Designing a minibinder against a bacterial Nif11 domain-containing protein

Target sequence: MFMSKASVIDFFRACHSDTKLLEKFEQKNLPEVIFHAKSLGYSFNGEELAEVIGGMETQIITERMGEAIGANSSLWRKMWGKSRLHYVVEELFQAFSEAELKQFLN

Starting binder sequence: MDYEKIAIYLLKKYFKEILYYLKKIKKAADDDDDEEIEYYYEEIRFYISAMRAVLRLFIKKSQ

Structure prediction before any mutation:
């Protein structure tokens, strides 16, 4: 089964529901995330990952604009002790219902 | 809704990341660190792809 953007969302869902999995991947750089996610059955490339993340962030700003603009721009950097993956899973992905997540598959 | 303002904000945010990694590539190249060069290059490609997603959504919402 070859699922691209759906695999990105499946991966974020797994990380959201499994704290140990998220912690394991937070320590990985971008190529390592892609390589090891594929080993677990989540097949996606860097473009697919980036497109889902960019789409989610655009949609969050569009729908929940206000105090959020600028507030999260540096949260995914490790200088605050949080990884980009943590920000993506806990701030972006978790904000969408399953119905809303479908918009990012196209 | 001001979709142009949102798109501009995110494009600026992602472009700042590209500039940050460009400086990192410069230093890695000066140090002949090919592994870091490749890593930073992949981060730049990531943000370029994210910018394309912003533009696609902006165009879609503007129609």
């Amino acid at each position: 089964m070859f699922m691209s953007k759906a695999s990105v969302i499946d991966f974020f869902r797994a990380c959201h529901s499994d704290t140990k999995l998220l912690e394991k991947f937070e320590q990985k750089n971008l190529p390592e995330v892609i390589f090891h996610a594929k080993s677990l059955g989540y097949s996606f490339n860097g473009e697919e990952l980036a497109e889902v993340i960019g789409g989610m962030e655009t949609q969050i700003i569009t729908e929940r604009m206000g105090e959020a603009i600028g507030a999260n721009s540096s949260l995914w950097r490790k200088m605050w002790g949080k990884s980009r993956l943590h920000y993506v899973v806990e701030e972006l992905f978790q904000a969408f219902s399953e119905a809303e997540l479908k918009q990012f598959l196209n | 809704m001001d979709y142009e303002k949102i798109a501009i904000y995110l494009l600026k945010k992602y472009f700042k990341e590209i500039l940050y990694y460009l400086k990192k590539i410069k230093k890695a190249a000066d140090d002949d660190d090919d592994e870091e060069i490749e890593y930073y290059y992949e981060e730049i490609r990531f943000y370029i792809s994210a910018m394309r997603a912003v533009l696609r959504l902006f165009i879609k919402k503007s129609q």

Every structure and every effect on binding described here comes from a computer prediction, and none has been measured.

1. The starting binder is our reference. Tyr14Ala shortens a residue on its first helix that lies against and hydrogen-bonds to target Glu57. Tyr47Leu replaces one on its second helix that touches target Trp76 and hydrogen-bonds to Arg84. What is the predicted effect on binding? Decline, and a large one. The binder can no longer be placed reliably on the target, so we keep the reference. Neither replacement has a ring or a hydroxyl, which suggests that at least one tyrosine is an anchor.

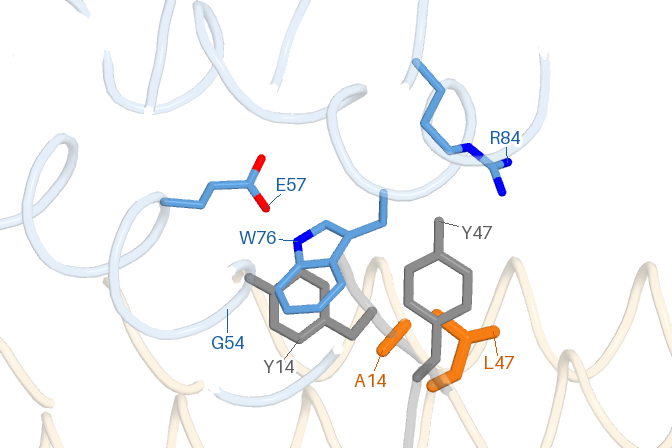
Tyr14Ala and Tyr47Leu near target Glu57, Trp76 and Arg84, with old side chains in gray, new ones in orange and target residues in blue. The close-ups each come from a single predicted structure, whose polar contacts are dashed; the discussion ignores those that don't recur across predictions.

2. The binder's Phe46, on the second helix, sits among target Leu30, Leu49, Ala50, Ile53 and Arg84, while its Ser49 touches target Glu47. Do Phe46Leu and Ser49Val make the binder less effective in the prediction? Yes, far less, and the reference stays. No trustworthy arrangement emerges. Leucine may fill the largely oily pocket less fully, and branched valine may suit the helix poorly, but we cannot divide the blame.

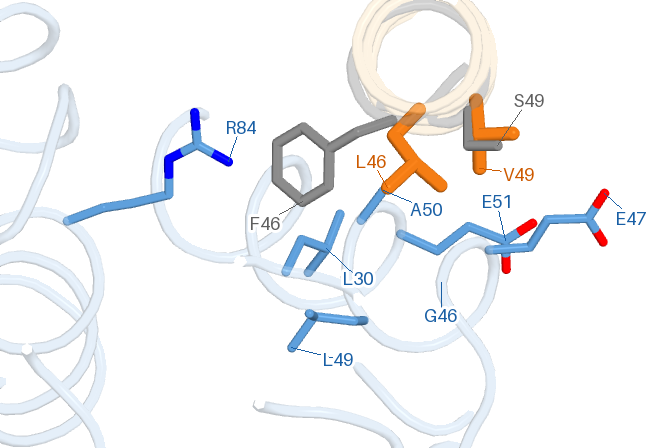
Phe46Leu and Ser49Val, with target Leu30, Glu47, Leu49, Ala50 and Arg84.

3. Tyr39Asp changes a binder residue resting on target Asn29 and Pro31, and Ala50Met lengthens one that touches only the target's own Ala50. How does the modelled interaction change? It is enhanced, and this design becomes the reference. Asp39 hydrogen-bonds to target Asn29, and Met50 reaches across target Ala50, Ile53 and Gly54, although binder Leu10 leaves target Ile61. Alanine and glycine leave room on a helix surface, which flexible methionine plausibly fills. Either edit could account for the gain.

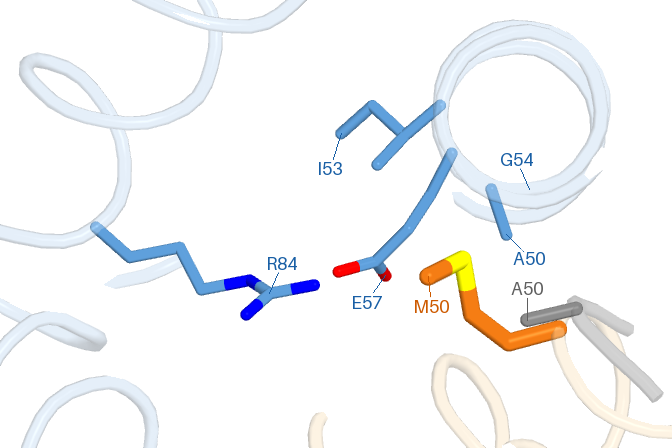
Ala50Met, with target Ala50, Ile53 and Gly54.

4. On the binder's first helix, Ile6 meets target Ile61, Thr62 and Met65; on the second, Leu57 meets target Thr58. What verdict describes predicted binding after Ile6His and Leu57Ile? Improvement, so both are carried forward. His6 still touches target Ile61 and Thr62, and Ile57 keeps Thr58. Elsewhere, binder Leu10 regains target Ile61 and binder Lys61 forms a salt bridge with target Glu63, while binder Arg56 loses its bridge to target Glu51. The edited residues gain no partners, so the benefit may come from how the helices settle.

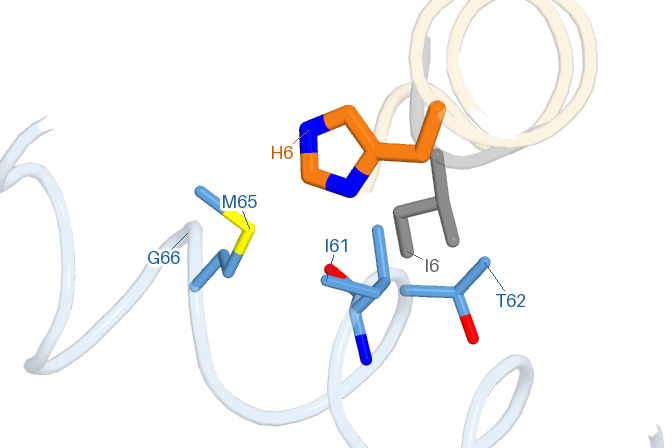
Ile6His, with target Ile61, Thr62 and Met65.

5. The binder's Glu43 touches target Leu30 and forms a salt bridge with Arg84, both of which also border binder Phe46. Is a binder with Glu43Asp and Phe46Leu expected to be less effective? Yes, by a wide margin, and we discard it. Its position on the target becomes uncertain. Aspartate keeps the charge but has less reach, so shortening it alongside the phenylalanine may loosen the hold around target Arg84.

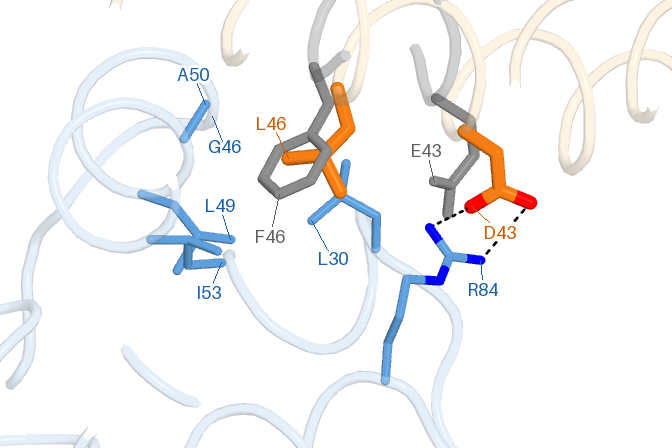
Glu43Asp and Phe46Leu, with target Leu30, Leu49, Ile53 and Arg84.

6. Phe46His puts a smaller, polar ring in the pocket around target Leu30, Leu49 and Ile53, and Ile57Gly removes the side chain touching target Thr58. How is the computed interaction altered? It is greatly diminished, and the reference stands. The prediction settles on no dependable complex. Burying histidine among oily groups can be costly, and glycine both gives up packing and tends to destabilize a helix, so either may be responsible.

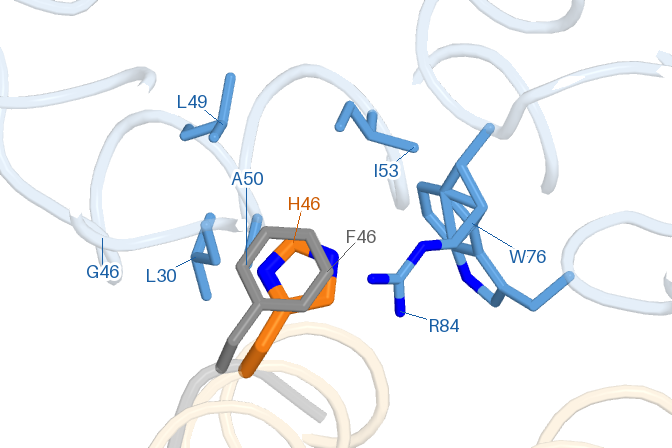
Phe46His, with target Leu30, Leu49, Ala50 and Ile53.

7. The binder's Glu42 lies against target Pro31, and its Lys61, near the end of the second helix, pairs with target Glu63. What follows for predicted binding from Glu42Pro and Lys61Gly? Decline, so neither is kept. Pro42 still touches target Pro31, and binder Lys13 picks up target Met79, but Gly61 has no lasting partner. The lost salt bridge is one likely cost. Another is that proline cannot donate the backbone hydrogen bond a helix needs.

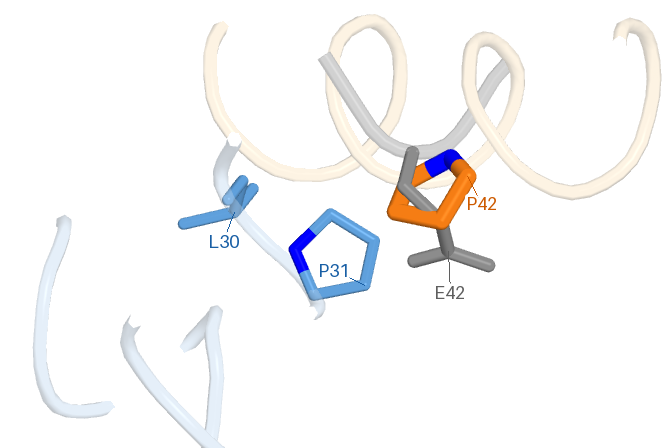
Glu42Pro, with target Leu30 and Pro31.

8. Met1Asn changes the binder's first residue, which now has no consistent contact with the target, and Val54Ala trims a second-helix residue that only grazes target Thr58. Does predicted binding suffer? No, it improves, and we have a new reference. Asn1 remains unengaged, but Ala54 sits properly against target Thr58. Binder Ala53, Ile57 and Lys61 add packing with target Glu51, Gly55 and Glu63 respectively, while binder Leu10 leaves target Ile61. The smaller side chain may let the helix lie closer, though the edits are not tested apart.

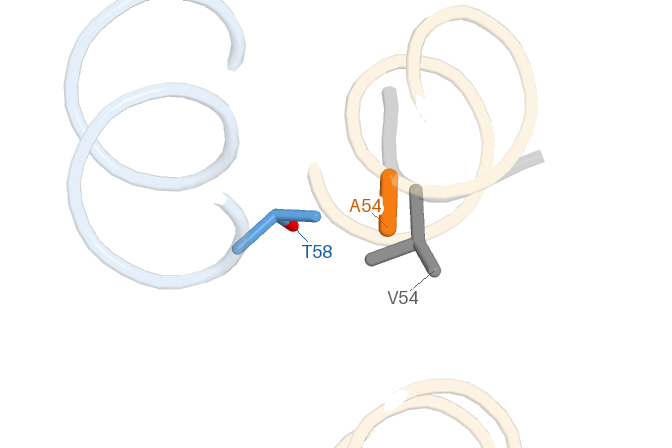
Val54Ala, with target Thr58.

9. The binder's Ala7 just brushes target Thr62, and its Glu42 now only skims target Leu30 and Pro31. What do Ala7Leu and Glu42Met do to the modelled interaction? They enhance it, and both join the reference. Leu7 is still only in light contact, with target Thr58 and Thr62, whereas Met42 packs against target Leu30 and Pro31. An uncharged chain should suit that nonpolar patch better than a carboxylate, although leucine may also contribute.

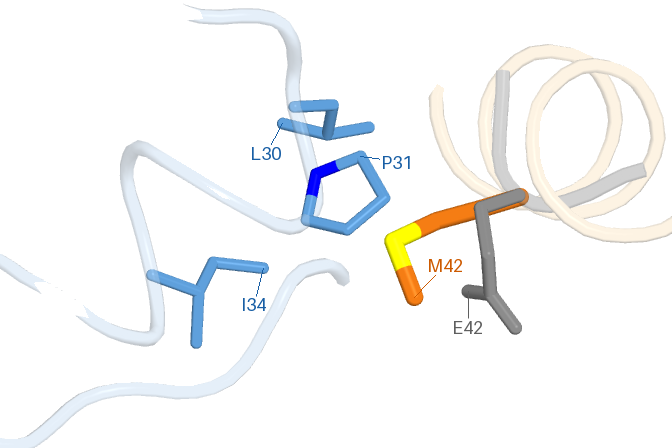
Glu42Met, with target Leu30, Pro31 and Ile34.

10. The binder's Ala53 rests on target Glu51 and Gly54, and its Arg56 sits near the similarly charged target Lys5. Which word sums up the predicted change from Ala53Thr and Arg56Lys? None; the design is about level, and the reference remains. Thr53 keeps alanine's partners, and Lys56 makes no regular contact. Binder Lys13 gains a salt bridge with target Glu57, while binder Tyr9 and Leu10 leave target Trp76. These and other shifts may roughly cancel.

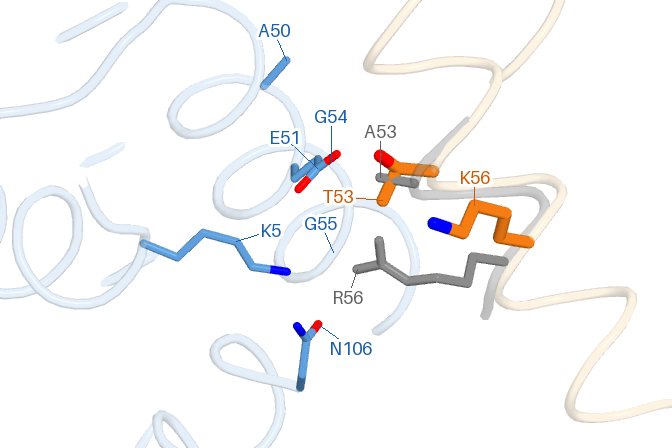
Ala53Thr and Arg56Lys, with target Lys5, Glu51 and Gly54.

11. Phe46Gln replaces the ring in the pocket around target Leu30, and Ala53Asn enlarges the residue over target Glu51 and Gly54. Is the binder predicted to be less effective? Yes, much less, and it is set aside. Gln46 keeps target Leu30 and Ala50 but loses Leu49, Ile53 and Arg84. Asn53 hydrogen-bonds to the backbone of target Glu51, while binder Leu10 and Lys13 leave target Trp76. The new bond probably cannot make up for a polar amide in an oily pocket.

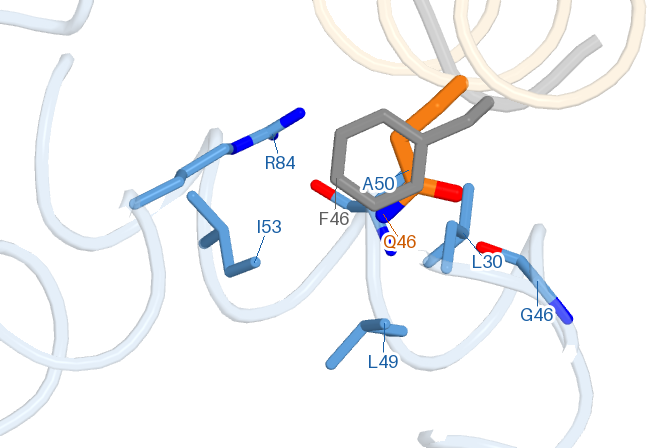
Phe46Gln, with target Leu30, Leu49, Ala50, Ile53 and Arg84.

12. Phe46Leu changes the same pocket residue, this time with Ala53Glu at the position facing target Glu51 and Gly54. How does the computed interaction respond? It is essentially unaltered, and we retain the reference. Leu46 holds target Leu30, Leu49 and Ala50 but not Ile53 or Arg84, and Glu53 touches target Glu51 despite their like charges. New salt bridges, from binder Lys13 and Glu17 to target Glu57 and Arg77 respectively, may compensate. Leucine can evidently serve here, so the losses in designs 2 and 5 may reflect its companion edits or the earlier references.

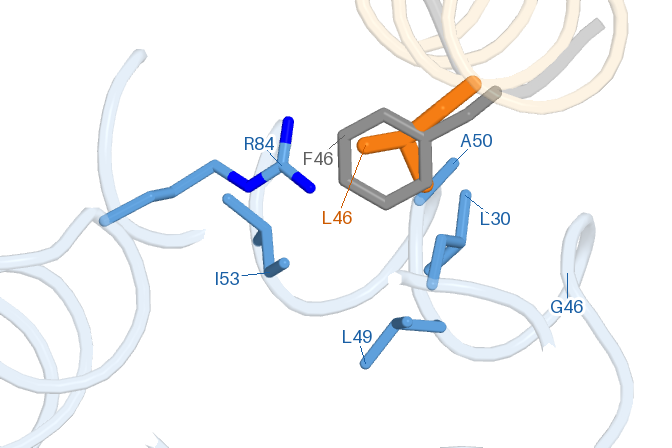
Phe46Leu, with target Leu30, Leu49, Ala50 and Ile53.

13. Tyr3Trp enlarges a first-helix ring resting on target Thr62, and Phe46Tyr adds a hydroxyl to the ring in the pocket by target Leu49. What is the prediction for binding? Decline, a steep one, and neither edit survives. Trp3 keeps target Thr62, and Tyr46 keeps the pocket except for Arg84. Despite some gains elsewhere, binder His6, Tyr9 and Leu10 lose target Thr62, Gly70 and Trp76 respectively. Extra bulk at either site may unseat the first helix.

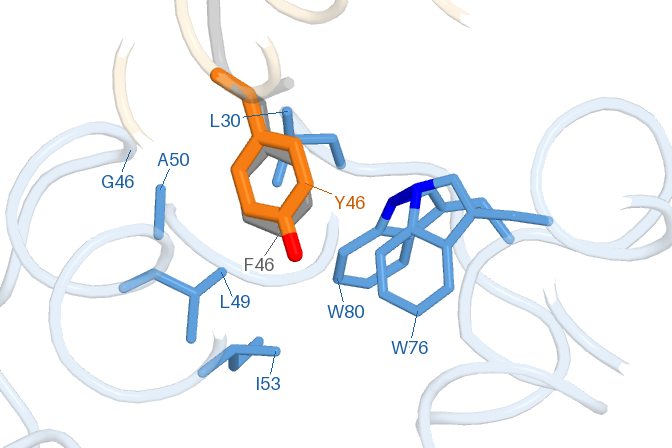
Phe46Tyr, with target Leu30, Leu49, Ala50 and Ile53.

14. The binder's Tyr9 lies on target Ile69, Gly70 and Trp76 and hydrogen-bonds to the backbone of Ala71; its Ser49 touches target Glu47. Do Tyr9Arg and Ser49Asp weaken predicted binding? Yes, so the reference holds. Arg9 merely brushes target Glu67 and Ala68, and binder His6 loses its hydrogen bond to the backbone of target Ile61. Asp49 stays against target Glu47. Losing the ring's fit to the target loop is a likely cost, and placing acid beside acid may be another.

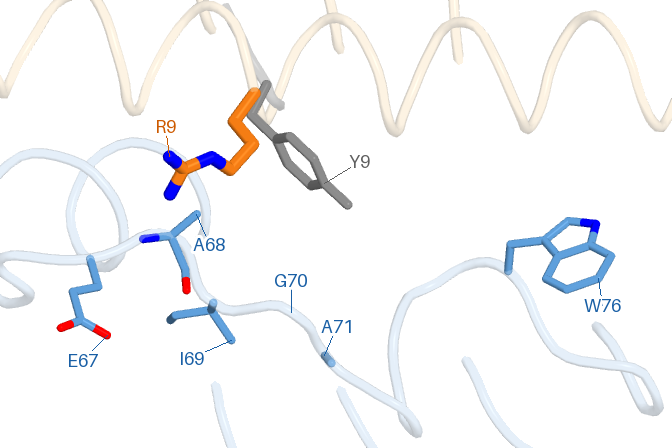
Tyr9Arg, with target Glu67, Ala68, Ile69, Gly70, Ala71 and Trp76.

15. Ser49Ala removes a hydroxyl beside target Glu47, and Ile57Leu restores the original residue at a position touching target Gly55 and Thr58. What happens to the modelled interaction? It stays about the same, and so does our choice of reference. Both new residues keep their predecessors' partners. The hydroxyl seems dispensable, and position 57 appears to accept either branching pattern.

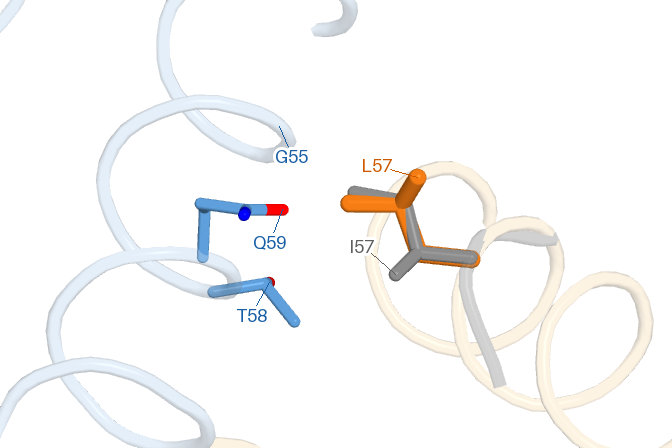
Ile57Leu, with target Gly55, Thr58 and Gln59.

16. Ser49Lys and Ala53Arg put long, positive side chains where small ones touch target Glu47, Glu51 and Gly54. What is the expected consequence for binding? Decline, and a severe one, so both are dropped. Each forms a salt bridge with target Glu51, and Arg53 also hydrogen-bonds to its backbone. However, binder Ala54 loses target Thr58, and binder Ile57 loses target Gly55. The added bulk may prop the helices apart, costing more than charge pairing returns.

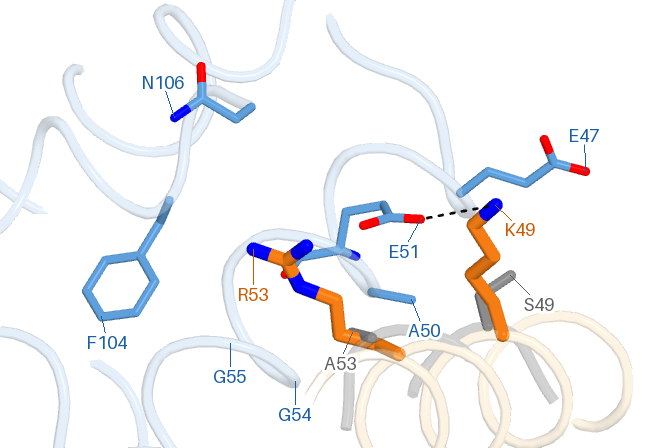
Ser49Lys and Ala53Arg, with target Glu47, Glu51, Gly54 and Gly55.

17. Phe46Tyr, in the pocket by target Leu49, now comes with Arg56Met, which removes a positive charge near target Lys5. Is this binder less effective in the prediction? Yes, and the reference is unchanged. Tyr46 keeps all of phenylalanine's partners, and Met56 finds no stable contact. The contacts do not explain the loss, though burying a hydroxyl could carry a cost.

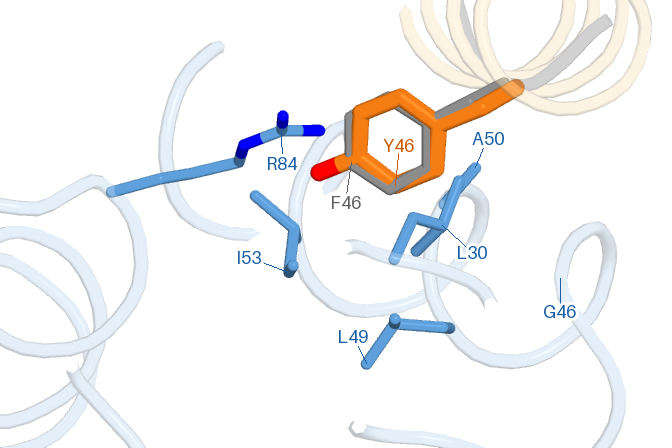
Phe46Tyr, with target Leu30, Leu49, Ile53 and Arg84.

18. Phe46Tyr, in that same pocket, is paired with Arg52His, at a second-helix position that currently has no fixed partner on the target. How does the predicted interaction change? It is diminished, and we keep the reference. Tyr46 preserves the pocket contacts, His52 grazes target Glu51, and binder Asp39 loses its hydrogen bond to target Asn29. Tyrosine at 46 accompanies a loss with each different companion edit, which casts suspicion on its hydroxyl without isolating it.

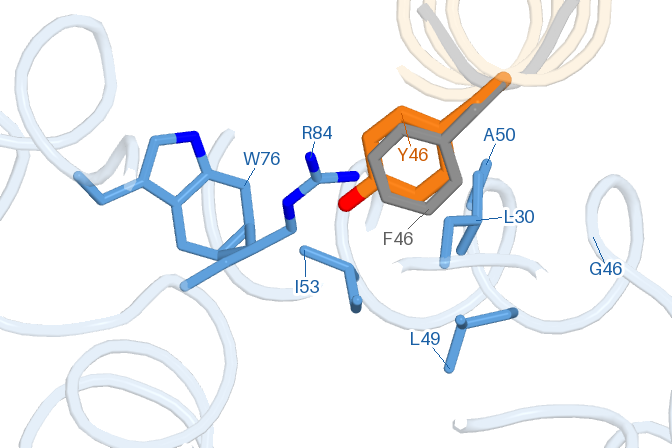
Phe46Tyr, with target Leu30, Leu49, Ala50, Ile53 and Arg84.

The best overall is design 9, which carries Met1Asn, Ile6His, Ala7Leu, Tyr39Asp, Glu42Met, Ala50Met, Val54Ala and Leu57Ile. It is predicted to bind far better than the starting binder, and its modelled interface is confident.

Final binder sequence: NDYEKHLIYLLKKYFKEILYYLKKIKKAADDDDDEEIEDYYMEIRFYISMMRAALRIFIKKSQ

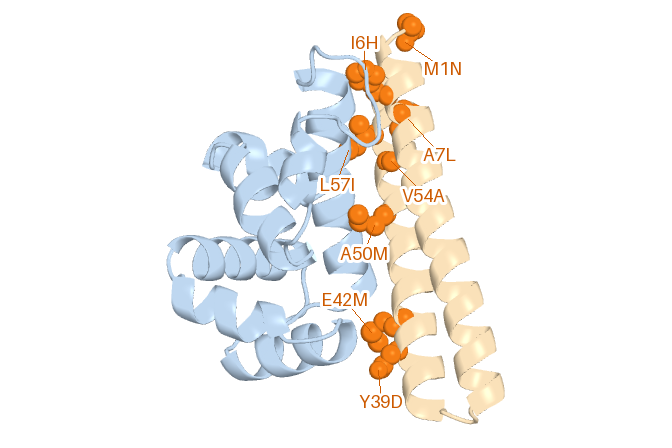
The whole final complex, with the target in pale blue, the binder in pale orange and the side chains that differ from the start as orange spheres.

What does this target want from a binder? Since the edits come in pairs, the lessons for single positions are inferences. The predictions favor a nonpolar core on the binder's second helix: Phe46 in the pocket of target Leu30, Leu49, Ala50 and Ile53, Met42 on target Leu30 and Pro31, and Met50 over target Ile53 and Gly54. Further along, they favor close packing, with alanine or serine at 49, alanine at 53 and 54, and isoleucine or leucine at 57. Position 53 also tolerates threonine or glutamate in the pairings tried.

Around that core, the favored binder keeps polar partners: Asp39 for target Asn29, Glu43 and Tyr47 for target Arg84, and Lys61 for target Glu63. On its first helix, His6 meets target Ile61, Tyr9 lies along the target loop from Ile69 to Ala71, Leu10 packs against target Thr58 and Trp76, and Tyr14 hydrogen-bonds to target Glu57.

The predictions argue against polar side chains at binder position 46, even tyrosine, and leucine holds its own there in only one setting. They also discourage stripping away the interface tyrosines, putting proline or glycine into the second helix, and placing long, positive residues at 49 and 53 together, even when these form new salt bridges.